The target was an SsgA family sporulation/cell division regulator from Streptomyces.

Target sequence: MSSRTMPADPLAGDAPVPPEAWPTHLVNPQGLRAVYGAEPPPLTAVRLRQVTLHEDGPALTLRLDLPYPADPPRKWAAQGFDTVQTELAFTGLSALTLYGFGTEITADVTLTAAGDGVAVHVTAPETTVEAVARTVHLAALRAYAQE

Starting minibinder: MKIIKEEILEIQQIDKNIWIQISLIEYSDGKKRKLVYIYFGENPDEISFNGEPILEVDAEMNFEEIQKKVLKKILN

Predicted structure:
Amino acid sequence: MSSRTMPADPLAGDAPVPPEAWPTHLVNPQGLRAVYGAEPPPLTAVRLRQVTLHEDGPALTLRLDLPYPADPPRKWAAQGFDTVQTELAFTGLSALTLYGFGTEITADVTLTAAGDGVAVHVTAPETTVEAVARTVHLAALRAYAQE
Amino acid sequence: MKIIKEEILEIQQIDKNIWIQISLIEYSDGKKRKLVYIYFGENPDEISFNGEPILEVDAEMNFEEIQKKVLKKILN
């Protein structure tokens, strides 16, 4: 019994777009919509500023610099802002691994569904953070001008 | 005084077709204030969250006091 042959290789000229809606995992995505509109910022090559663990939850918070939006809120353009920073809080942790840490960490961050919850993978040359949580929310969204 | 930082604290629906945004603003002298915005629409996917603030209040003012001020302003 031979296996079915597909009429065209789906990967040959029409590769699937990666899941692009990481804010859909958030319980409160409206702040990102206010800043970025319909197209969320990529979480590739983002600066990881801080990793915080909290017993209450238990919870993991990641502080990240986000790419500045191409079409920012008019008020931000008038202020000369060029930087956006977010904090993502993962609550109800059921798994956590952290390997390495340091200064000037540039990472790729991926959120994926994990059963009823969410998994996060932070990958950088000498730092890895992996976690599974019940929920994730936008705990902070800030804009300013770098010096 | 120049605004040097904004943190979006809240974007909340306060009625069927009314949303408020509260942002904490830091000025160059270190002072902080809250700016309050109002937006209209039932579907947040169709609302442009881009406008001028309707109130500037003390940084310590809580959400309930701000909501009261917003509702008074709308009803006038």

Every structure and every effect on binding described here was a computational prediction, and none was measured.

The first step made the replacements I8N+I11H in the binder's first strand, where I8 shared a backbone hydrogen bond with target L141 and I11 lay against target Q30. The computed binding call was a large loss, so the starting design remained the baseline. The variant could not be placed reliably on the target. This stretch may need nonpolar side chains, though the two replacements were not separated.

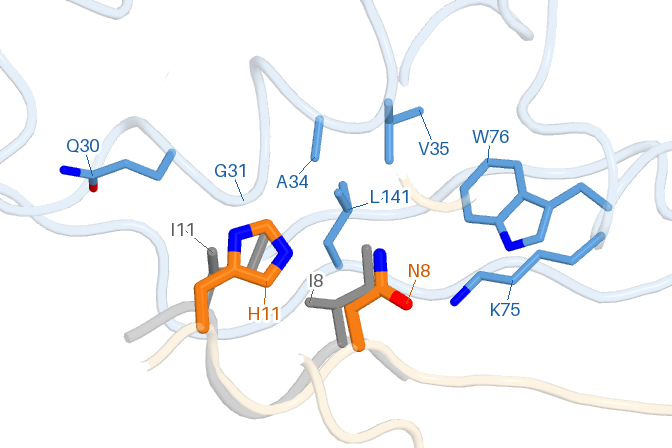
I8N+I11H near target Q30, G31 and L141, with old side chains in gray, new ones in orange and target residues in blue. Only one of the repeated predictions is pictured each time, with dashes for its possible hydrogen bonds; only those that persist from model to model count as bonds in the text.

Step two was I3K+Q21E. Binder I3, in a loop, touched target Q79, while Q21, in the second strand, had no steady partner. Against the baseline, the variant was predicted to bind more weakly, and it was dropped. K3 still touched Q79, E21 formed a salt bridge with target K75, and binder E6 gained contact with target K75 and F81. These contacts did not explain the loss.

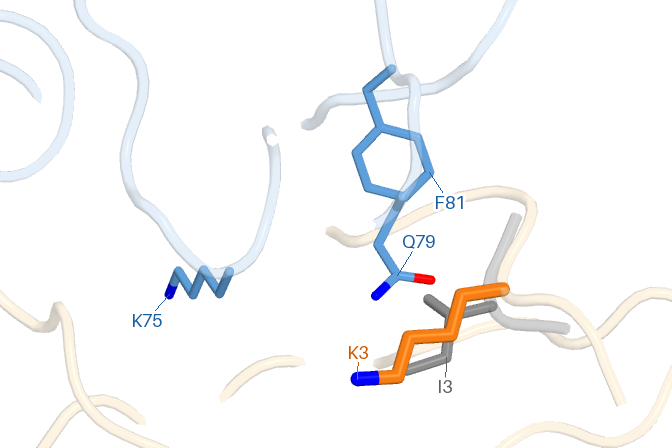
I3K beside target K75, Q79 and F81.

Step three combined E6D+E7K+I8Q+I25T. Binder E6 hydrogen-bonded to target W76 and paired backbones with target A143, E7 formed a salt bridge with target R142, and I8 paired with target L141; I25 made no lasting contact. In this binder, the set sharply reduced predicted binding and was discarded. No dependable pose emerged. Lysine at position 7 would probably repel R142, and a polar residue at 8 may have added to the cost.

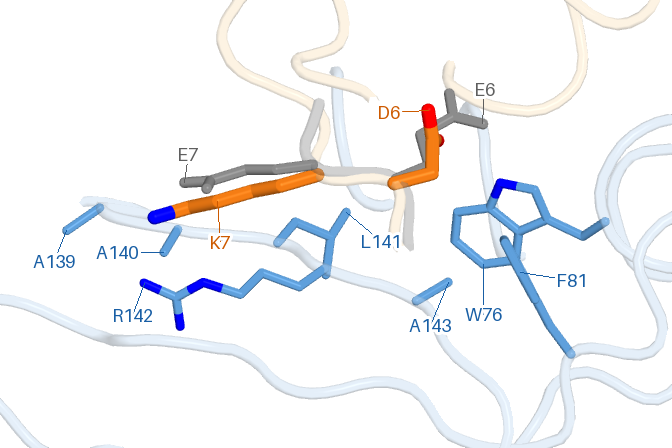
E6D+E7K laid onto the earlier pose, with target W76, R142 and A143.

Step four, I8D+W19R, changed the binder residue paired with target L141 and a second-strand tryptophan resting on target Q30. With both in the binder, affinity was expected to fall steeply, and the baseline stood. The binding position became uncertain, plausibly because two hydrophobic side chains had become charges, which are costly to bury.

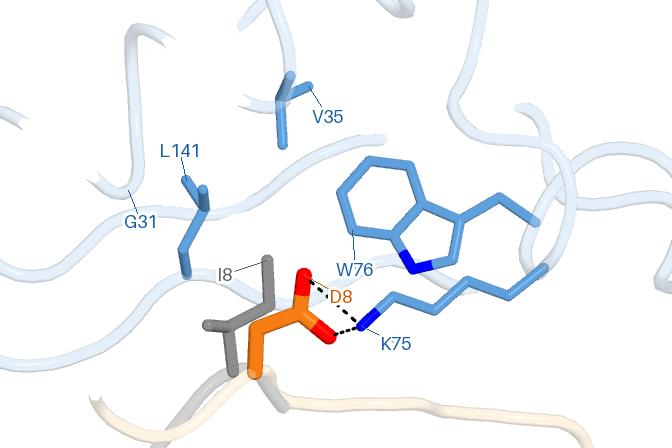
I8D among target V35, K75, W76 and L141.

Step five was I11V+D45E. Binder I11 touched target Q30, and loop residue D45 formed a salt bridge with target R33. According to the prediction, the pair made the binder better at holding the target, and it became the baseline. V11 met both Q30 and G31 of the target, while E45 had no steady partner. The smaller valine may have fitted closer to that helix, but neither replacement was tested alone.

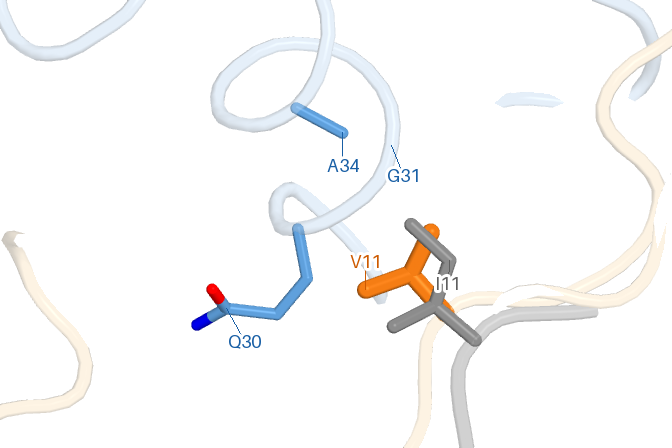
I11V beside target Q30, G31 and A34.

Step six made K5M+Y37F+E60D+K73I. Binder K5 lay against target Y144 and Y37, in the third strand, against target K75; the other two had no regular contact. The model suggested that affinity stayed about where it was, and the set was not kept. M5 preserved the Y144 contact, while F37 only grazed K75. Position 5 seemed to need no charge, since methionine could stand in for lysine's aliphatic stem.

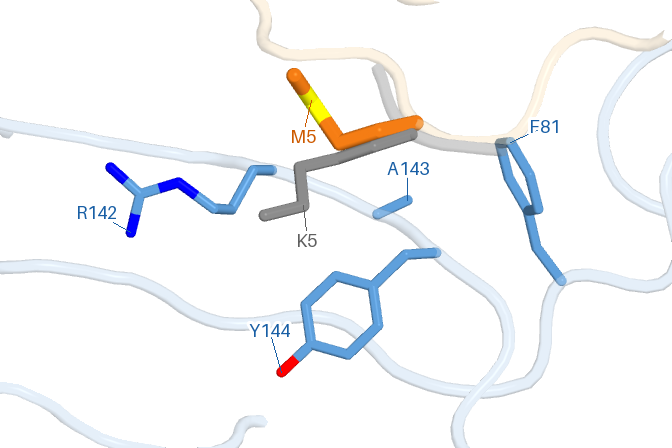
K5M with target F81, R142 and Y144.

Step seven was E6P+E7D. In the baseline, binder E6 bonded to target K75, W76 and A143, and E7 to target R142. The predicted call was a large loss of binding, and the pair was dropped. The complex had no reliable arrangement. Proline lacks the backbone NH used in strand pairing, and the shorter aspartate may have reached R142 poorly.

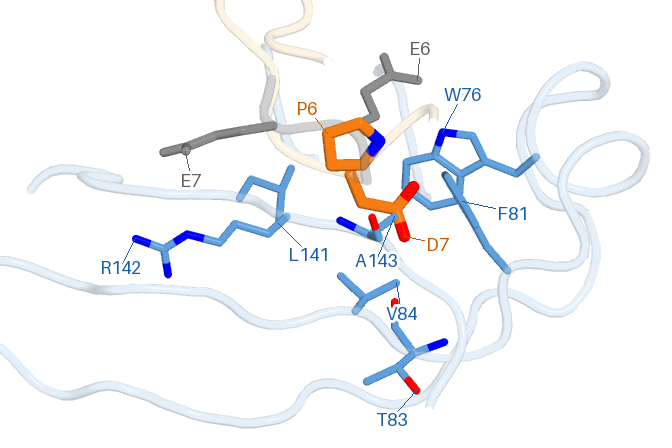
E6P+E7D laid onto the earlier pose, near target W76, R142 and A143.

Step eight tried I8D+V11I+Q13P+Y37E. Binder I8 paired with and leaned on target L141, V11 touched target Q30 and G31, and Y37 touched target K75; Q13 had no fixed partner. Set against the baseline, the variant was computed to bind far more weakly and was discarded. It found no convincing pose. A charge at position 8 was again a suspect, as was proline within a strand.

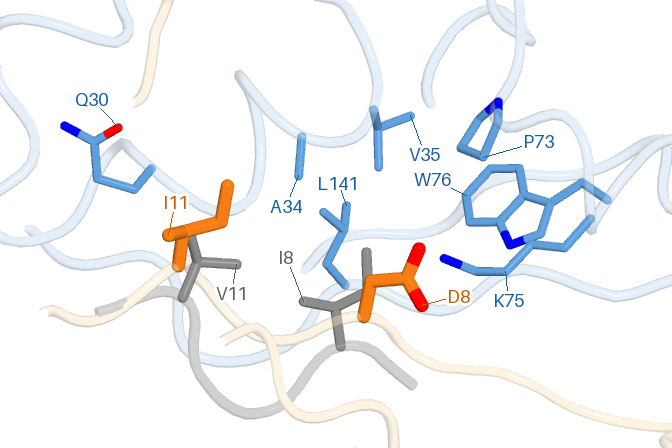
I8D+V11I laid onto the earlier pose, with target Q30, A34 and L141.

Step nine was I3P+V11K+Y37W+N50R. Binder I3 touched target Q79, V11 the target helix at Q30 and G31, and Y37 target K75, while N50 hydrogen-bonded to the backbone of target R74. Together the replacements greatly reduced modelled binding, and none was kept. Their contacts could not be assigned. New positive charges near target R33 and R74 may have been repelled, although any of the four could have contributed.

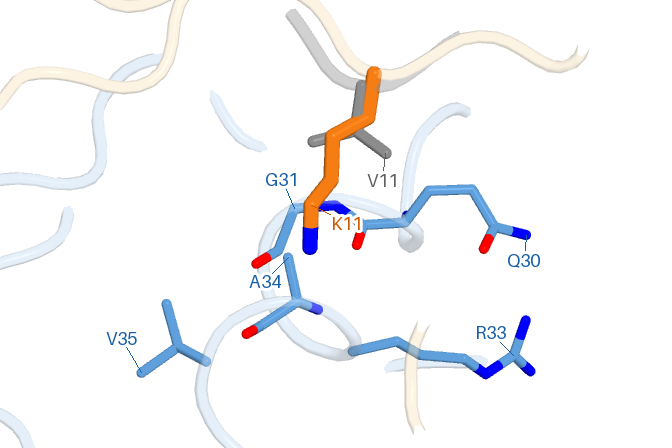
V11K laid onto the earlier pose, beside target Q30, G31 and R33.

Step ten made I4T+K5A+I8F+Q21P. Binder K5 rested on target Y144 and I8 on target L141; I4 only brushed the target around Y144, and Q21 at A34 and K75. Carrying this set, the binder was expected to lose affinity, so the baseline held. F8 kept the backbone bond and reached target Q30 and G31, but A5 made only light contact. Binder E7 lost its salt bridge with target R142 to binder E26, and binder V11 and W19 lost contact with G31 and Q30 respectively. The larger ring may have crowded its neighbours, or proline may have distorted the second strand.

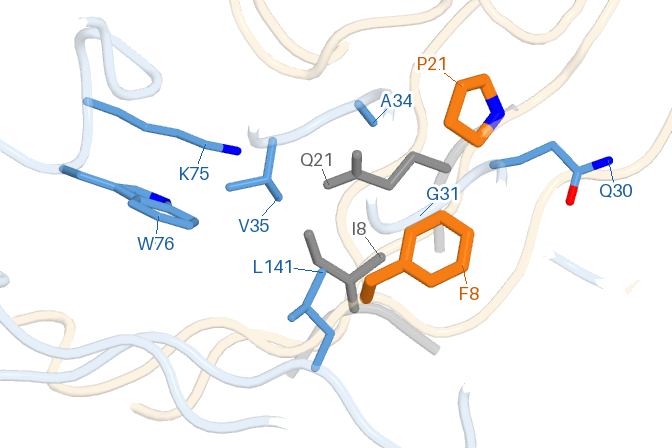
I8F+Q21P among target Q30, G31, K75 and L141.

Step eleven was E6D+S48N. Binder E6 engaged target K75, W76 and A143, while loop residue S48 had no steady contact. By the prediction, the binder was about as good at holding the target as before, and the baseline was unchanged. D6 kept the bonds to W76 and A143 and lay against W76, but lacked the K75 salt bridge; N48 found no partner. The shorter acid appeared to be an adequate substitute.

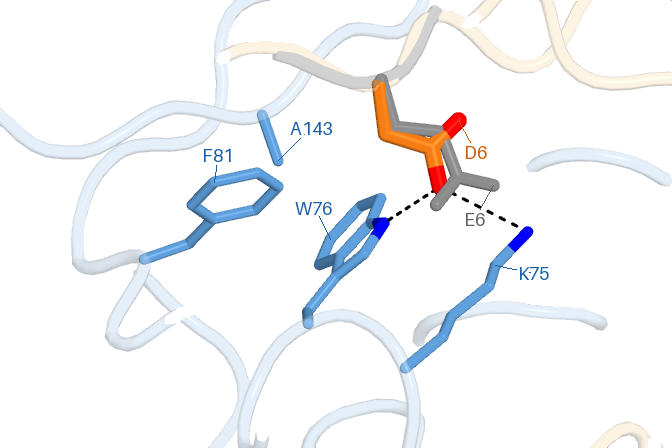
E6D with target K75, W76, F81 and A143.

Step twelve, K5L+E6A, altered the binder's contact with target Y144 and its acid facing target K75 and W76. The model put affinity far lower than before, and the pair was dropped. L5 still touched Y144. A6 kept the backbone bond to target A143 and met target W76 and F81, but both side-chain bonds were gone. Their loss was the likelier cause, suggesting that strand pairing alone was not enough.

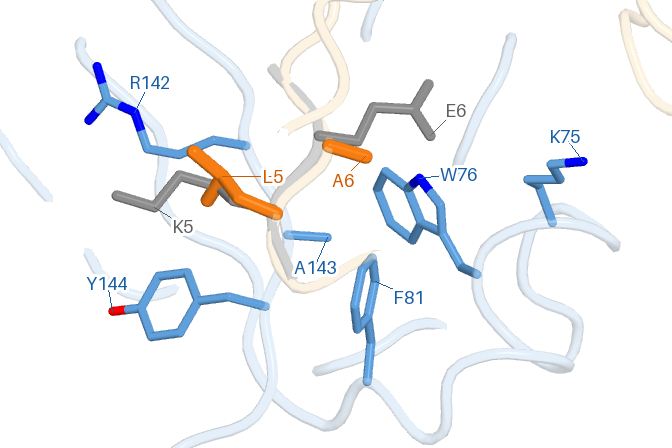
K5L+E6A beside target K75, W76, F81 and Y144.

Step thirteen combined V11I+Q21E+F49G+M61L. Binder V11 touched target Q30 and G31, Q21 grazed target A34 and K75, and F49 lay on A34 while its backbone bonded to K75; M61 had no partner. The computed call was a large loss of binding, and the set was discarded. E21 formed a salt bridge with K75, but I11 kept only G31 and G49 made no stable contact. Binder W19 also left Q30, which binder P44 now touched. Trading an aromatic ring for flexible glycine may have loosened the loop.

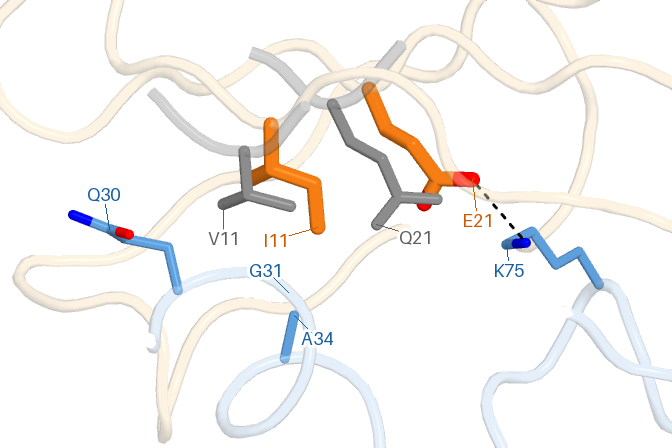
V11I+Q21E with target Q30, G31, A34 and K75.

Step fourteen was E7R+Y37F+I47F+F49L, at binder residues that contacted target R142, K75, Q30 and A34 respectively. Compared with the baseline, the variant was predicted to bind much more weakly and was not kept. Its placement was unreliable. An arginine facing R142 offered the simplest explanation, though the reshaped loop could also have mattered.

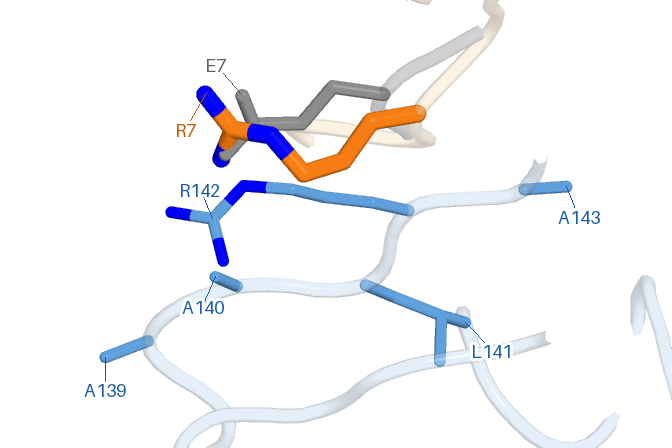
E7R laid onto the earlier pose, along target A139 to A143.

Step fifteen made K5M+P44V+S48N+N50P. Binder K5 touched target Y144, P44 skimmed target Q30, S48 had no partner, and N50 bonded to target R74. In this binder, the set boosted predicted binding and became the baseline. M5 kept Y144 and V44 settled against target Q30 and A34, while N48 and P50 made no steady contact. Binder E45 gained target G37 and A38, and binder F49 gained target P73. Since K5M and S48N had appeared in neutral steps, the gain plausibly came from valine's added contact or from proline reshaping the loop.

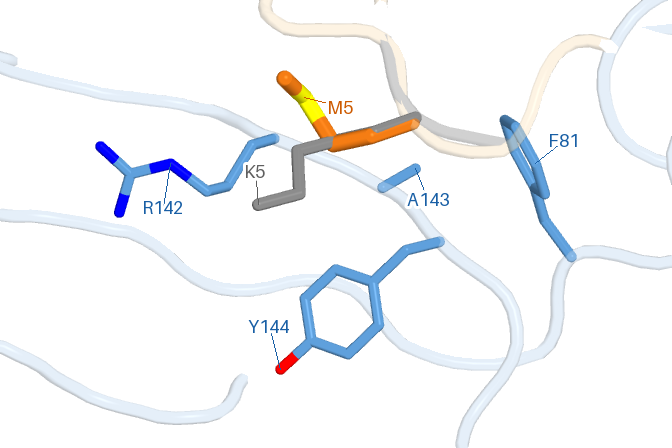
K5M beside target R142, A143 and Y144.

Step sixteen was I4V+E6D+Q21E+K32E. Binder E6 bonded to target K75, W76 and A143, I4 lightly met the target around Y144, Q21 grazed K75, and K32 had no partner. With these replacements, affinity was expected to rise, and the variant became the baseline. D6 kept those bonds and nestled against target K75, W76 and F81. E21 added a salt bridge to K75 and binder S23 a hydrogen bond, while V4 and E32 gained nothing and binder F49 left target P73. Surrounding the lysine with polar partners may have helped. However, Q21E had formed that bridge in losing variants, and E6D had brought no gain earlier, so any benefit seemed to depend on context.

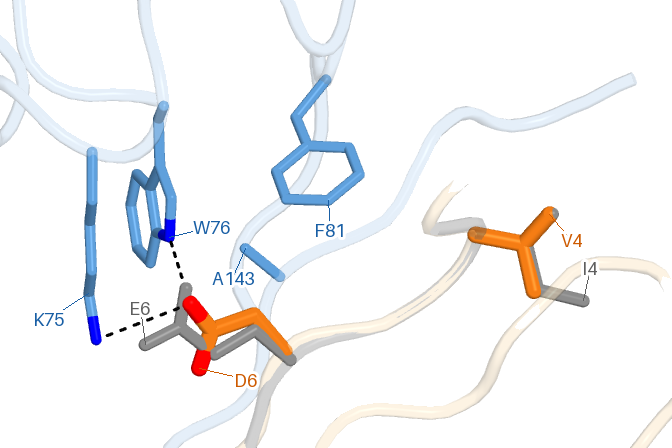
I4V+E6D with target K75, W76, F81 and A143.

Step seventeen tried I3L+E7F+Y37F+V44L. Binder I3, Y37 and V44 touched target Q79, K75 and Q30 respectively, and E7 formed its salt bridge with target R142. The model suggested that affinity was left far lower, and the set was dropped. Each position kept its partner, with L3 adding target F81 and L44 target R33, but F7 could only lie against R142. The missing salt bridge was the likeliest cause.

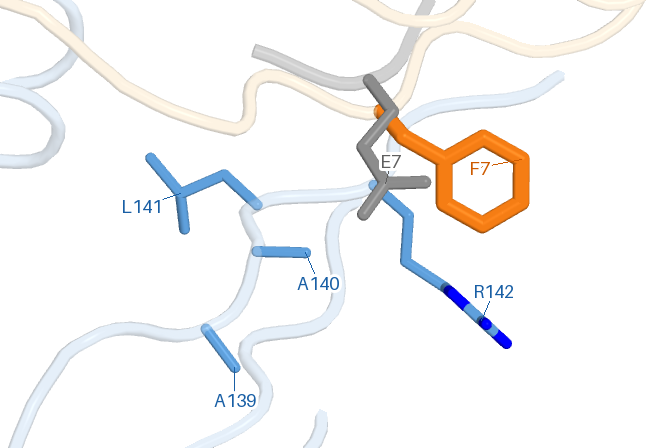
E7F beside target A140, L141 and R142.

The best design came from step sixteen and was predicted to bind far better than the start. It carried I4V+K5M+E6D+I11V+Q21E+K32E+P44V+D45E+S48N+N50P.

Final sequence: MKIVMDEILEVQQIDKNIWIEISLIEYSDGKERKLVYIYFGENVEEINFPGEPILEVDAEMNFEEIQKKVLKKILN

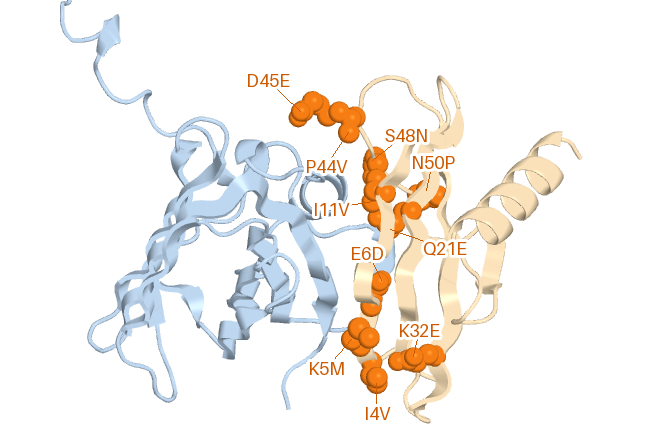
The whole final complex, with the target in pale blue, the binder in pale orange and side chains that differ from the start as orange spheres.

The predictions favored a binder strand paired with target A143 and L141 through positions 6 and 8. Position 6 did best with an acid serving target K75 and W76, position 7 with glutamate facing target R142, and position 8 with isoleucine. The best design also surrounded K75 with binder E21, S23 and Y37, set M5 on target Y144 and I3 on target Q79, and met the helix around target Q30 with small nonpolar V11 and V44. In its loop, E45 formed a salt bridge with target R33, while N48 and the backbone of F49 bonded to target R74.

Because replacements always came in groups, the preferences at single positions remained inferences. Within that limit, the predictions argued against losing the acid at binder position 6, replacing E7 or F49, putting a polar or charged residue at 8, and placing proline within the strands.